# A nanobody against a CoA transferase subunit

The starting nanobody sits with all three CDR loops against subunit B of succinyl-CoA:3-ketoacid coenzyme A transferase from a Bacillota bacterium.

Target, possibly a single domain: MDATILGALEVDQTGSIANWAIPFAEGKYLPGMGGAMDLVGGARKVIAILQHCDKQGGSKILRTCSLPLTGRGVVSTIITELAVFRVDSEGLVLEELTEDMTVEELRSVTDAEFRVPPGGPRRYDTGA

Starting design: EVQLVESGGGLVQAGGSLRLSCVASGINANLYAMAWYRQPPGNERDWVATIILRDTGYADSVKGRFTVSRDNAKNTLYLQMNSLEPEDTATYYCWDMINQIWGQGTLVTVSS

Here is the predicted structure of the unmutated complex.
């Protein structure tokens, strides 16, 4: 299975990505993401990996990207240190949330709208 | 903020095994998206293995011999290295993809 892993400055609730998103299908531009990776477990994915907030505390997970787009609607999964979101035709779904945080707290640091699945997100145990 | 510390390197004969560890610490240090890299002497850093959520991936040169895993309770990433070859000699690094932090590395030397 091929996965394309992108670093980004911004990603939004439509799965669009802005400014210096490096497509990992070629794998040339991020340390350690050279070449295609053969990830076990599924269909081809486009995964955006980024810190949740910028250095000023502003959300990098946006309703709409504020910078010129590098890719429009290409992202299927967003992973931050706080949460994992899936992107579907209606927007973001919160699939996983760090154990240190409530959904309400996540909303307070996230600009994008997101839905919570029935039964809530999975909790990712960080080993505390 | 986030720190990664590798351990478990050493001298081993060809055909042997080692398990490397990478302990993550700091606020929001988690193991959602992690990788192992290696830098052979005099060469550039090469990708070895990746674990993103529940999915893993391996470089062709290590498939079937190396296994990446993690223990979230200990906040520790592992690389089990079996059937080691002299070509596996390198400094091994863990990489946190979200925080863009490298560990300091642990040296593995495989003698023929």
């Amino acid at each position: 299975m091929d996965a394309t892993i992108l670093g980004a400055l911004e990603v939004d609730q439509t799965g669009s990505i802005a400014n210096w998103a490096i497509p990992f299908a070629e794998g040339k531009y991020l340390p350690g993401m050279g070449g295609a990776m053969d990830l076990v477990g599924g269909a081809r994915k486009v995964i955006a990996i980024l810190q949740h907030c910028d250095k000023q505390g502003g959300s990098k997970i946006l309703r709409t990207c504020s910078l010129p787009l590098t890719g429009r609607g290409v992202v299927s999964t967003i992973i931050t240190e706080l949460a994992v979101f899936r992107v579907d035709s209606e927007g973001l779904v919160l699939e996983e949330l760090t154990e240190d945080m409530t959904v309400e707290e996540l909303r307070s640091v996230t600009d994008a709208e997101f839905r919570v699945p029935p039964g809530g997100p999975r909790r990712y145990d960080t080993g505390a | 903020e986030v720190q990664l510390v590798e351990s478990g390197g050493g001298l081993v004969q060809a055909g042997g095994s080692l398990r490397l560890s990478c302990v993550a610490s700091g606020i929001n240090a988690n193991l959602y998206a992690m990788a192992w890299y290696r830098q052979p002497p005099g060469n550039e850093r090469d990708w070895v293995a990746t674990i993103i959520l529940r999915d893993t991936g391996y470089a062709d040169s290590v498939k079937g011999r190396f296994t990446v895993s993690r223990d979230n309770a200990k906040n520790t990433l592992y690389l089990q290295m079996n059937s080691l070859e002299p070509e596996d000699t390198a400094t091994y690094y863990c990489w946190d993809m979200i925080n863009q932090i490298w560990g300091q590395g642990t040296l593995v030397t495989v003698s023929s």

Numbering is sequential along each chain, without an antibody scheme. All structures and binding effects are computed estimates, untested by experiment.

The binder's Tyr32 (CDR1), Ile52 and Leu53 (CDR2), and Met97 and Ile98 (CDR3) cover hydrophobic strand residues of the target: Ile5, Ile49, Ile79 and Val84. CDR1 also meets the target's Glu81 and Tyr124. Each candidate edits the template, the best design so far.

## The strands and their rim

Q: Is complex formation predicted to be favoured or disfavoured by Arg54Lys/Asn99Phe?

A: Favoured, and this becomes the template. In CDR3, Phe99 trades a hydrogen bond to target Gln51 for packing against Gln51 and Glu81. In CDR2, Lys54 gives up a salt bridge to target Glu96 but escapes the like charge of Arg122. Either edit could be responsible.

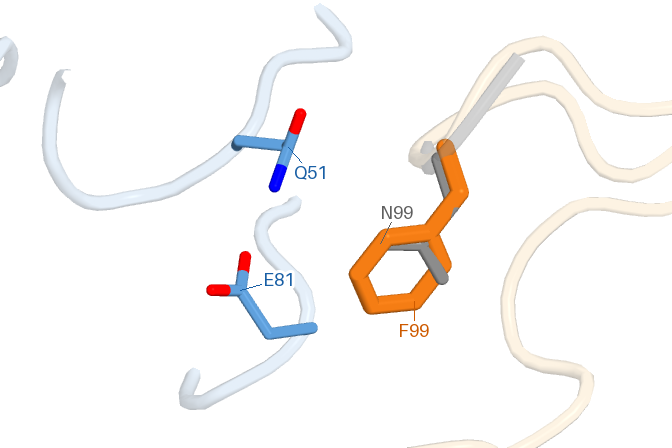
Asn99Phe beside target Gln51 and Glu81, with the old side chain gray, the new orange and the target blue. In every panel, a dashed line is a polar contact in that particular model; the text counts only contacts that most of the models share.

Q: After Ile52Arg, is the binder expected to attach better?

A: No, far less well. Ile52 rests on target Ile5, whereas with arginine the binder finds no reliable placement. This hydrophobic spot probably cannot accommodate a long, charged side chain.

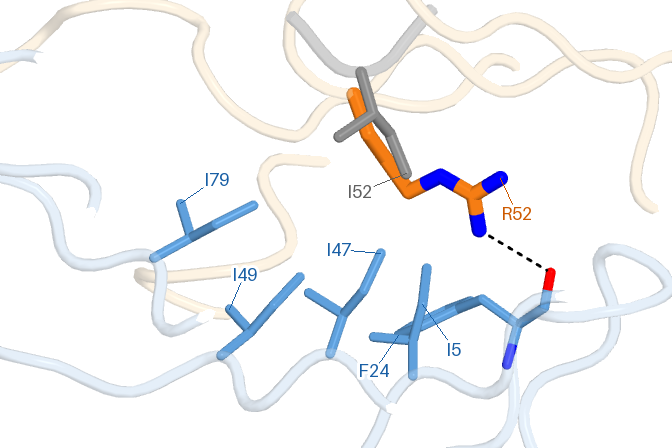
Ile52Arg near target Ile5, Ile47 and Ile49.

Q: What happens to predicted binding with Asn30Leu/Leu53Tyr?

A: It is roughly unchanged, so the template stays. Leu30 spreads over target Glu81, Leu82, Ala83, Thr98 and Tyr124. Tyr53 still covers Ile79 and Val84 and adds a hydrogen bond to Glu96. The binder shifts and loses contacts elsewhere, perhaps cancelling these gains.

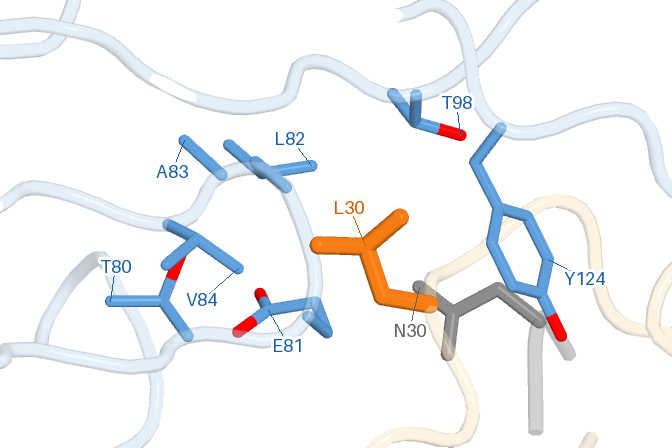
Asn30Leu among target Glu81, Leu82 and Tyr124.

Q: Does the model favour complex formation after Thr56Arg/Ile98Lys?

A: It strongly disfavours it. Arg56 gains a backbone hydrogen bond to target Val40. Lys98 keeps isoleucine's contacts with target Ile49, Thr80 and Glu81 but loses Gln51. Burying a charge beside Ile49 may be costly, although neither edit is tested alone.

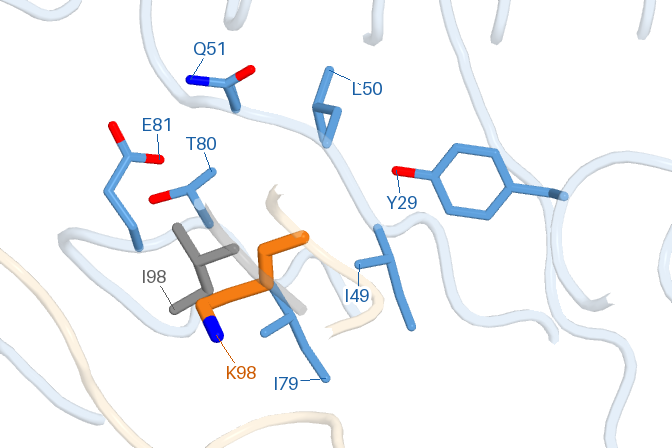
Ile98Lys beside target Ile49, Gln51 and Glu81.

## CDR1 and the neighbouring CDR2 loop

Q: Should the binder attach better with Asn28Tyr/Leu53Phe?

A: No, it is predicted to attach less well. Tyr28 reaches beyond target Glu81 to Leu82 and Thr98, while Phe53 keeps leucine's partners, Ile79 and Val84. The binder moves, so the larger rings may fit awkwardly despite the added contacts.

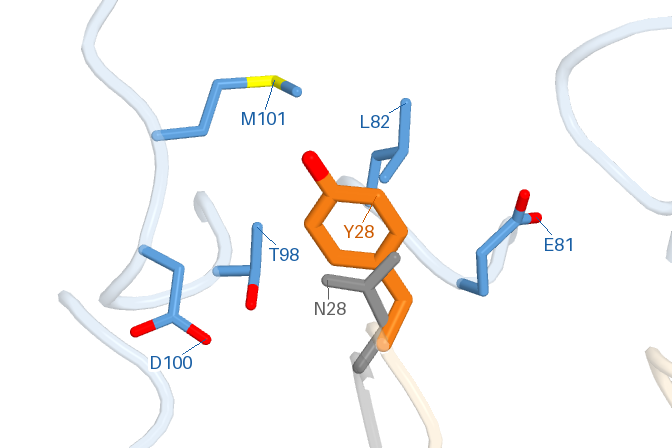
Asn28Tyr near target Glu81, Leu82 and Thr98.

Q: What does Tyr32Leu do to modelled binding?

A: Very little, and it is not kept. Leucine holds target Ile79 and Tyr124 but loses Val84 as the binder shifts. An aromatic ring seems dispensable here.

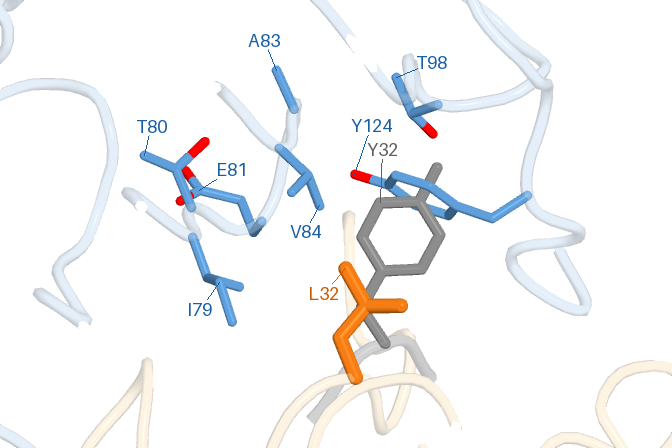
Tyr32Leu beside target Ile79, Val84 and Tyr124.

Q: Is complex formation computed to be favoured or disfavoured by Asn30Phe?

A: Neither, so Asn30 stays. Its hydrogen bond to the backbone of target Glu81 gives way to ring packing on Thr98, apparently an even exchange.

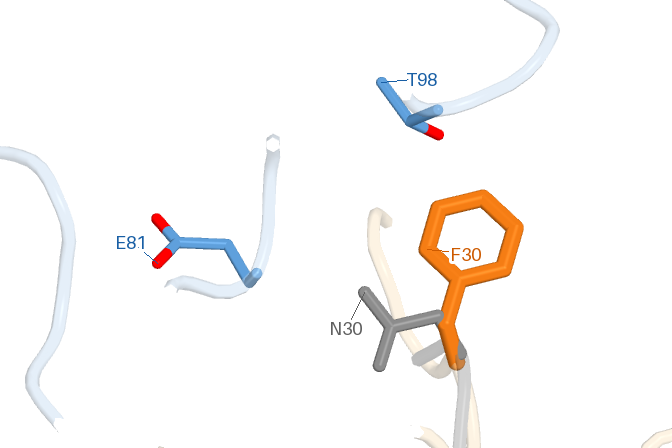
Asn30Phe near target Glu81 and Thr98, with the old binder overlaid on the new pose.

Q: With Thr56Met, is the binder predicted to attach better?

A: No, about as before, and the edit is dropped. Threonine only grazes target Met1, and methionine finds no lasting partner, so there is probably little at stake.

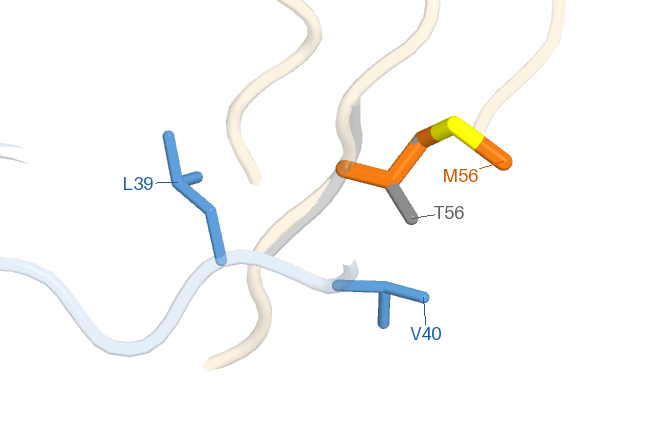
Thr56Met near target Leu39 and Val40, with the old binder overlaid on the new pose.

Q: What happens to expected binding if we choose Tyr32Asn/Leu53Phe?

A: It weakens. Asn32 leaves target Ile79 and Val84 and hardly reaches Tyr124. Phe53 extends to Glu96 and Tyr124 as the binder repositions. A small polar residue may cover this patch poorly, but Phe53 appears in both weaker pairs that edit it and could also be responsible.

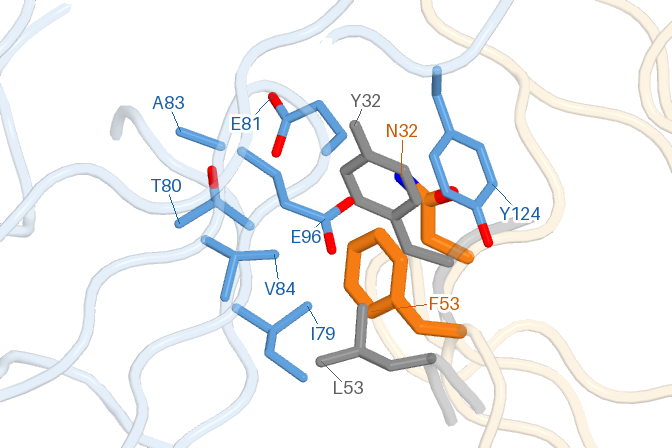
Tyr32Asn/Leu53Phe around target Ile79, Val84 and Tyr124.

Q: Does Tyr32Phe/Phe99Leu favour or disfavour the modelled complex?

A: Neither, and the template stands. In a shifted pose, Phe32 exchanges target Tyr124 for Ala83 and Glu96, keeping Ile79 and Val84. Leu99 retains Glu81 but loses Gln51. Both positions remain hydrophobic, which may explain the tolerance.

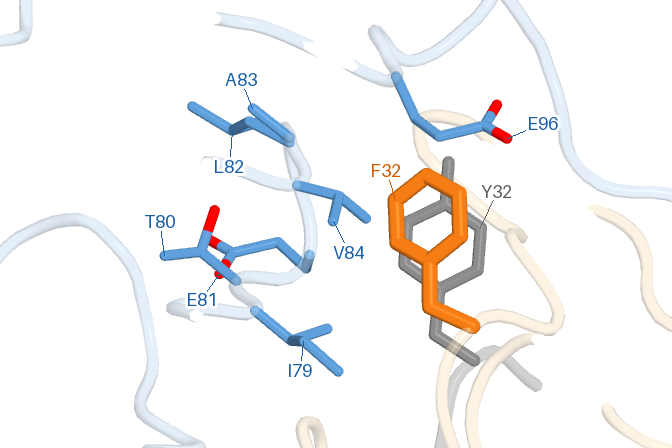
Tyr32Phe among target Ile79, Ala83, Val84 and Glu96.

## The acidic loops and the CDR2 flank

Q: After Asn28Arg, does the model have the binder attaching better?

A: Yes, and Arg28 joins the template. It keeps target Glu81, adds Leu82 and forms a salt bridge with Asp100. A long, positive side chain plausibly suits this acidic rim. The binder's Asp55 and Thr56 also gain contacts around target Val40.

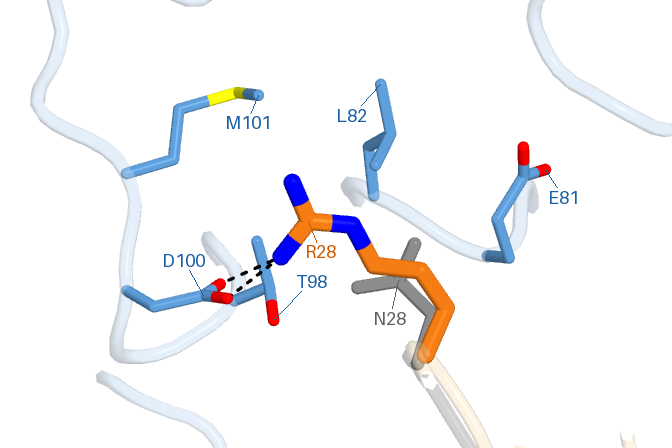
Asn28Arg near target Glu81, Leu82 and Asp100, with the old binder overlaid on the new pose.

Q: How does predicted binding respond to Asp55Phe/Gly57Asn?

A: It hardly changes, and neither edit is kept. Phe55 loses aspartate's packing on target Leu39 and Val40 and its salt bridge to Lys45, while Asn57 merely brushes Pro31. The binder shifts, and new contacts, including its Met97 on target Phe24, may compensate.

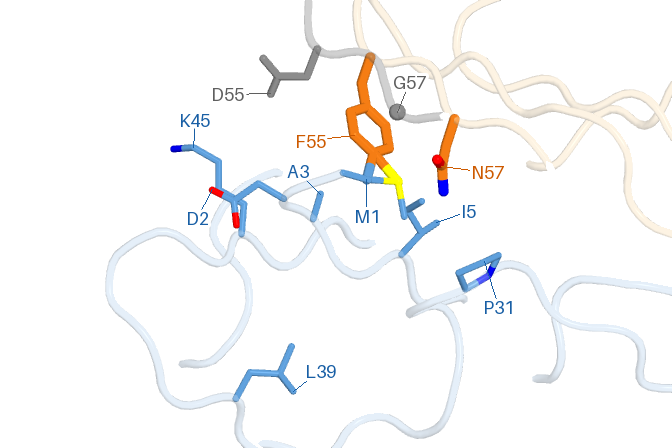
Asp55Phe/Gly57Asn near target Pro31, Leu39 and Lys45.

Q: Is Asn30Tyr expected to favour complex formation?

A: No, it disfavours it. Tyrosine gives up the hydrogen bond to target Glu81's backbone and forms others with Thr98 and Tyr124. Phenylalanine also lost that bond without penalty on the earlier template, so the contacts do not explain this decline.

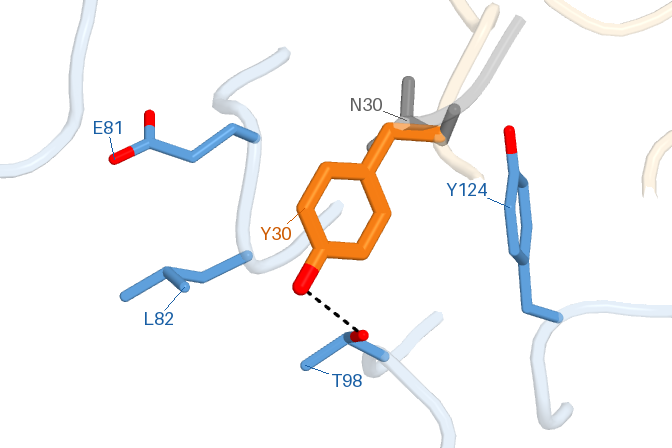
Asn30Tyr among target Glu81, Thr98 and Tyr124.

Q: Is the binder predicted to attach better after Arg28Asn/Asn30Arg?

A: No, less well. Arg30 takes over the salt bridge to target Asp100 and hydrogen-bonds to Thr98, while Asn28 touches only Glu81. Undoing the helpful Arg28 is a likely cause, suggesting that the arginine's position matters.

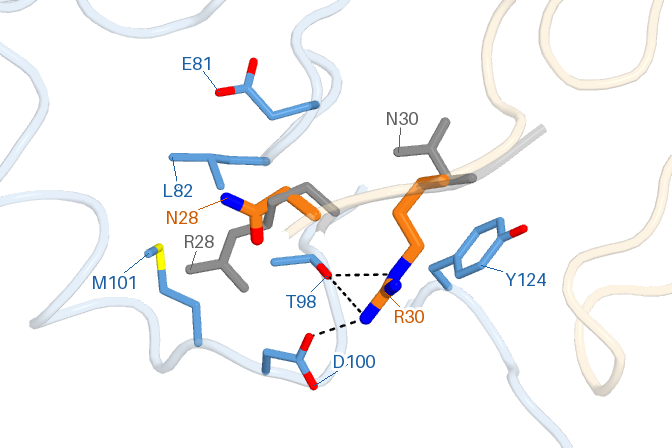
Arg28Asn/Asn30Arg near target Glu81, Thr98 and Asp100.

Q: What happens to computed binding with Asn30Gly/Tyr32Val?

A: It stays about level, leaving the template in place. Gly30 has no stable partner, Val32 keeps only target Tyr124, and the binder's Arg28 loses its salt bridge as the pose moves. The contacts do not explain why so much loss is tolerated.

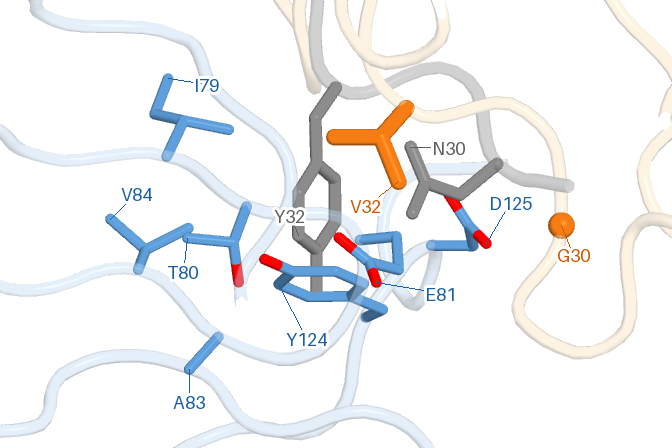
Asn30Gly/Tyr32Val near target Ile79, Glu81 and Tyr124.

Q: Is the predicted complex favoured or disfavoured by Ile52Leu?

A: Disfavoured. Leucine keeps target Ile5 and Ile47 and adds Ile79, but other binder residues lose hold of target Met37 and Leu39. Shape seems to matter alongside hydrophobicity, since leucine branches farther from the backbone than isoleucine.

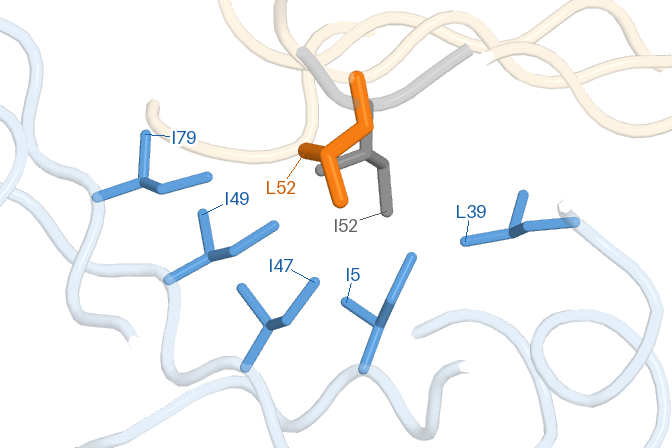
Ile52Leu among target Ile5, Ile47 and Ile79.

Q: With Asp55Tyr/Thr56Trp, is the binder expected to attach better?

A: No, less well. Neither ring finds a steady partner, and both the salt bridge to target Lys45 and the backbone hydrogen bond to Val40 disappear. Framework contacts with target Tyr124 also go. The combined loss may matter, as losing Asp55 was tolerated earlier.

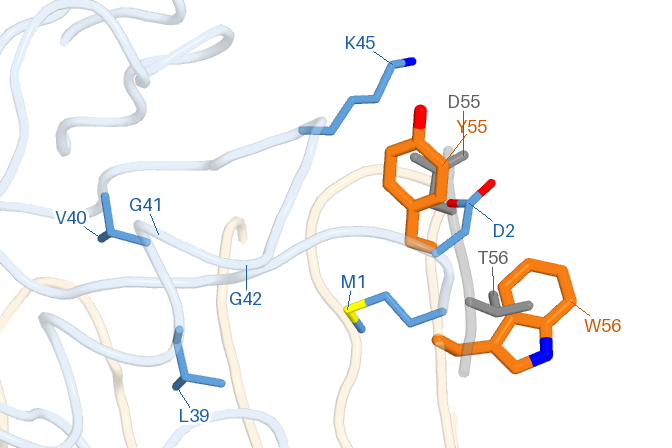
Asp55Tyr/Thr56Trp near target Leu39, Val40 and Lys45.

Q: What happens to modelled binding if we go with Asn30Arg/Lys54Arg?

A: It improves, and both edits are kept. Arg30 packs on target Tyr124 without asparagine's bond to Glu81. Lys54 scarcely touched Val40, whereas Arg54 restores the Glu96 salt bridge, still close to Arg122. The binder shifts, and neither edit can be credited alone. Position 54 has now changed both ways in improved pairs, so its value may depend on context.

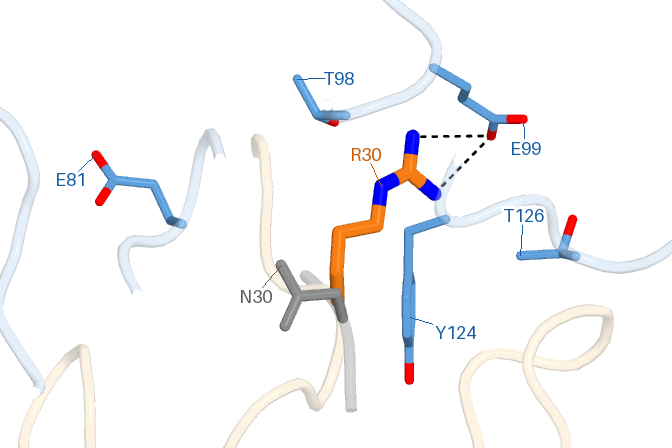
Asn30Arg near target Glu81, Thr98 and Tyr124.

## The whole interface

The best design carries Asn28Arg/Asn30Arg/Asn99Phe. It is predicted to bind far better than the start, with moderate confidence in its modelled interface.

Final design: EVQLVESGGGLVQAGGSLRLSCVASGIRARLYAMAWYRQPPGNERDWVATIILRDTGYADSVKGRFTVSRDNAKNTLYLQMNSLEPEDTATYYCWDMIFQIWGQGTLVTVSS

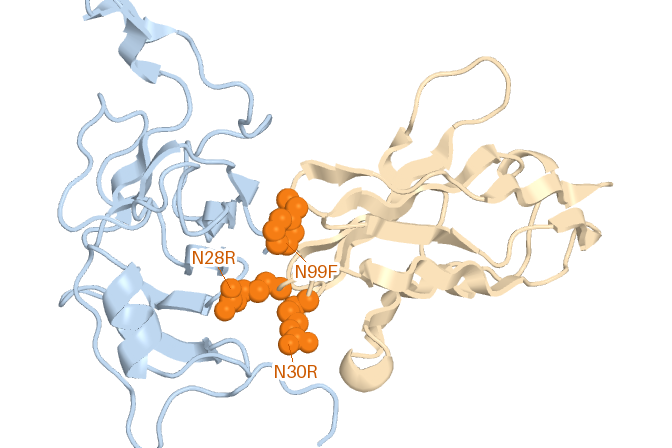
The final complex, with the target pale blue, the binder pale orange and side chains differing from the start as orange spheres.

The predictions favour a hydrophobic centre on the target's strands: binder Ile52 on Ile5, Leu53 on Ile79 and Val84, and Met97 and Ile98 on Ile49. Binder position 32 accepts several nonpolar side chains, and Phe99 covers target Gln51 and Glu81.

At the acidic rim they favour arginine, most clearly binder Arg28 reaching target Asp100. Arg30 on target Tyr124 and Arg54 at Glu96 are supported as a pair.

They argue against arginine or even leucine at binder position 52, and tyrosine at 30. Less certainly, because the edits came in pairs, they discourage Lys98, Phe53, Asn32 and bulky rings at both 55 and 56.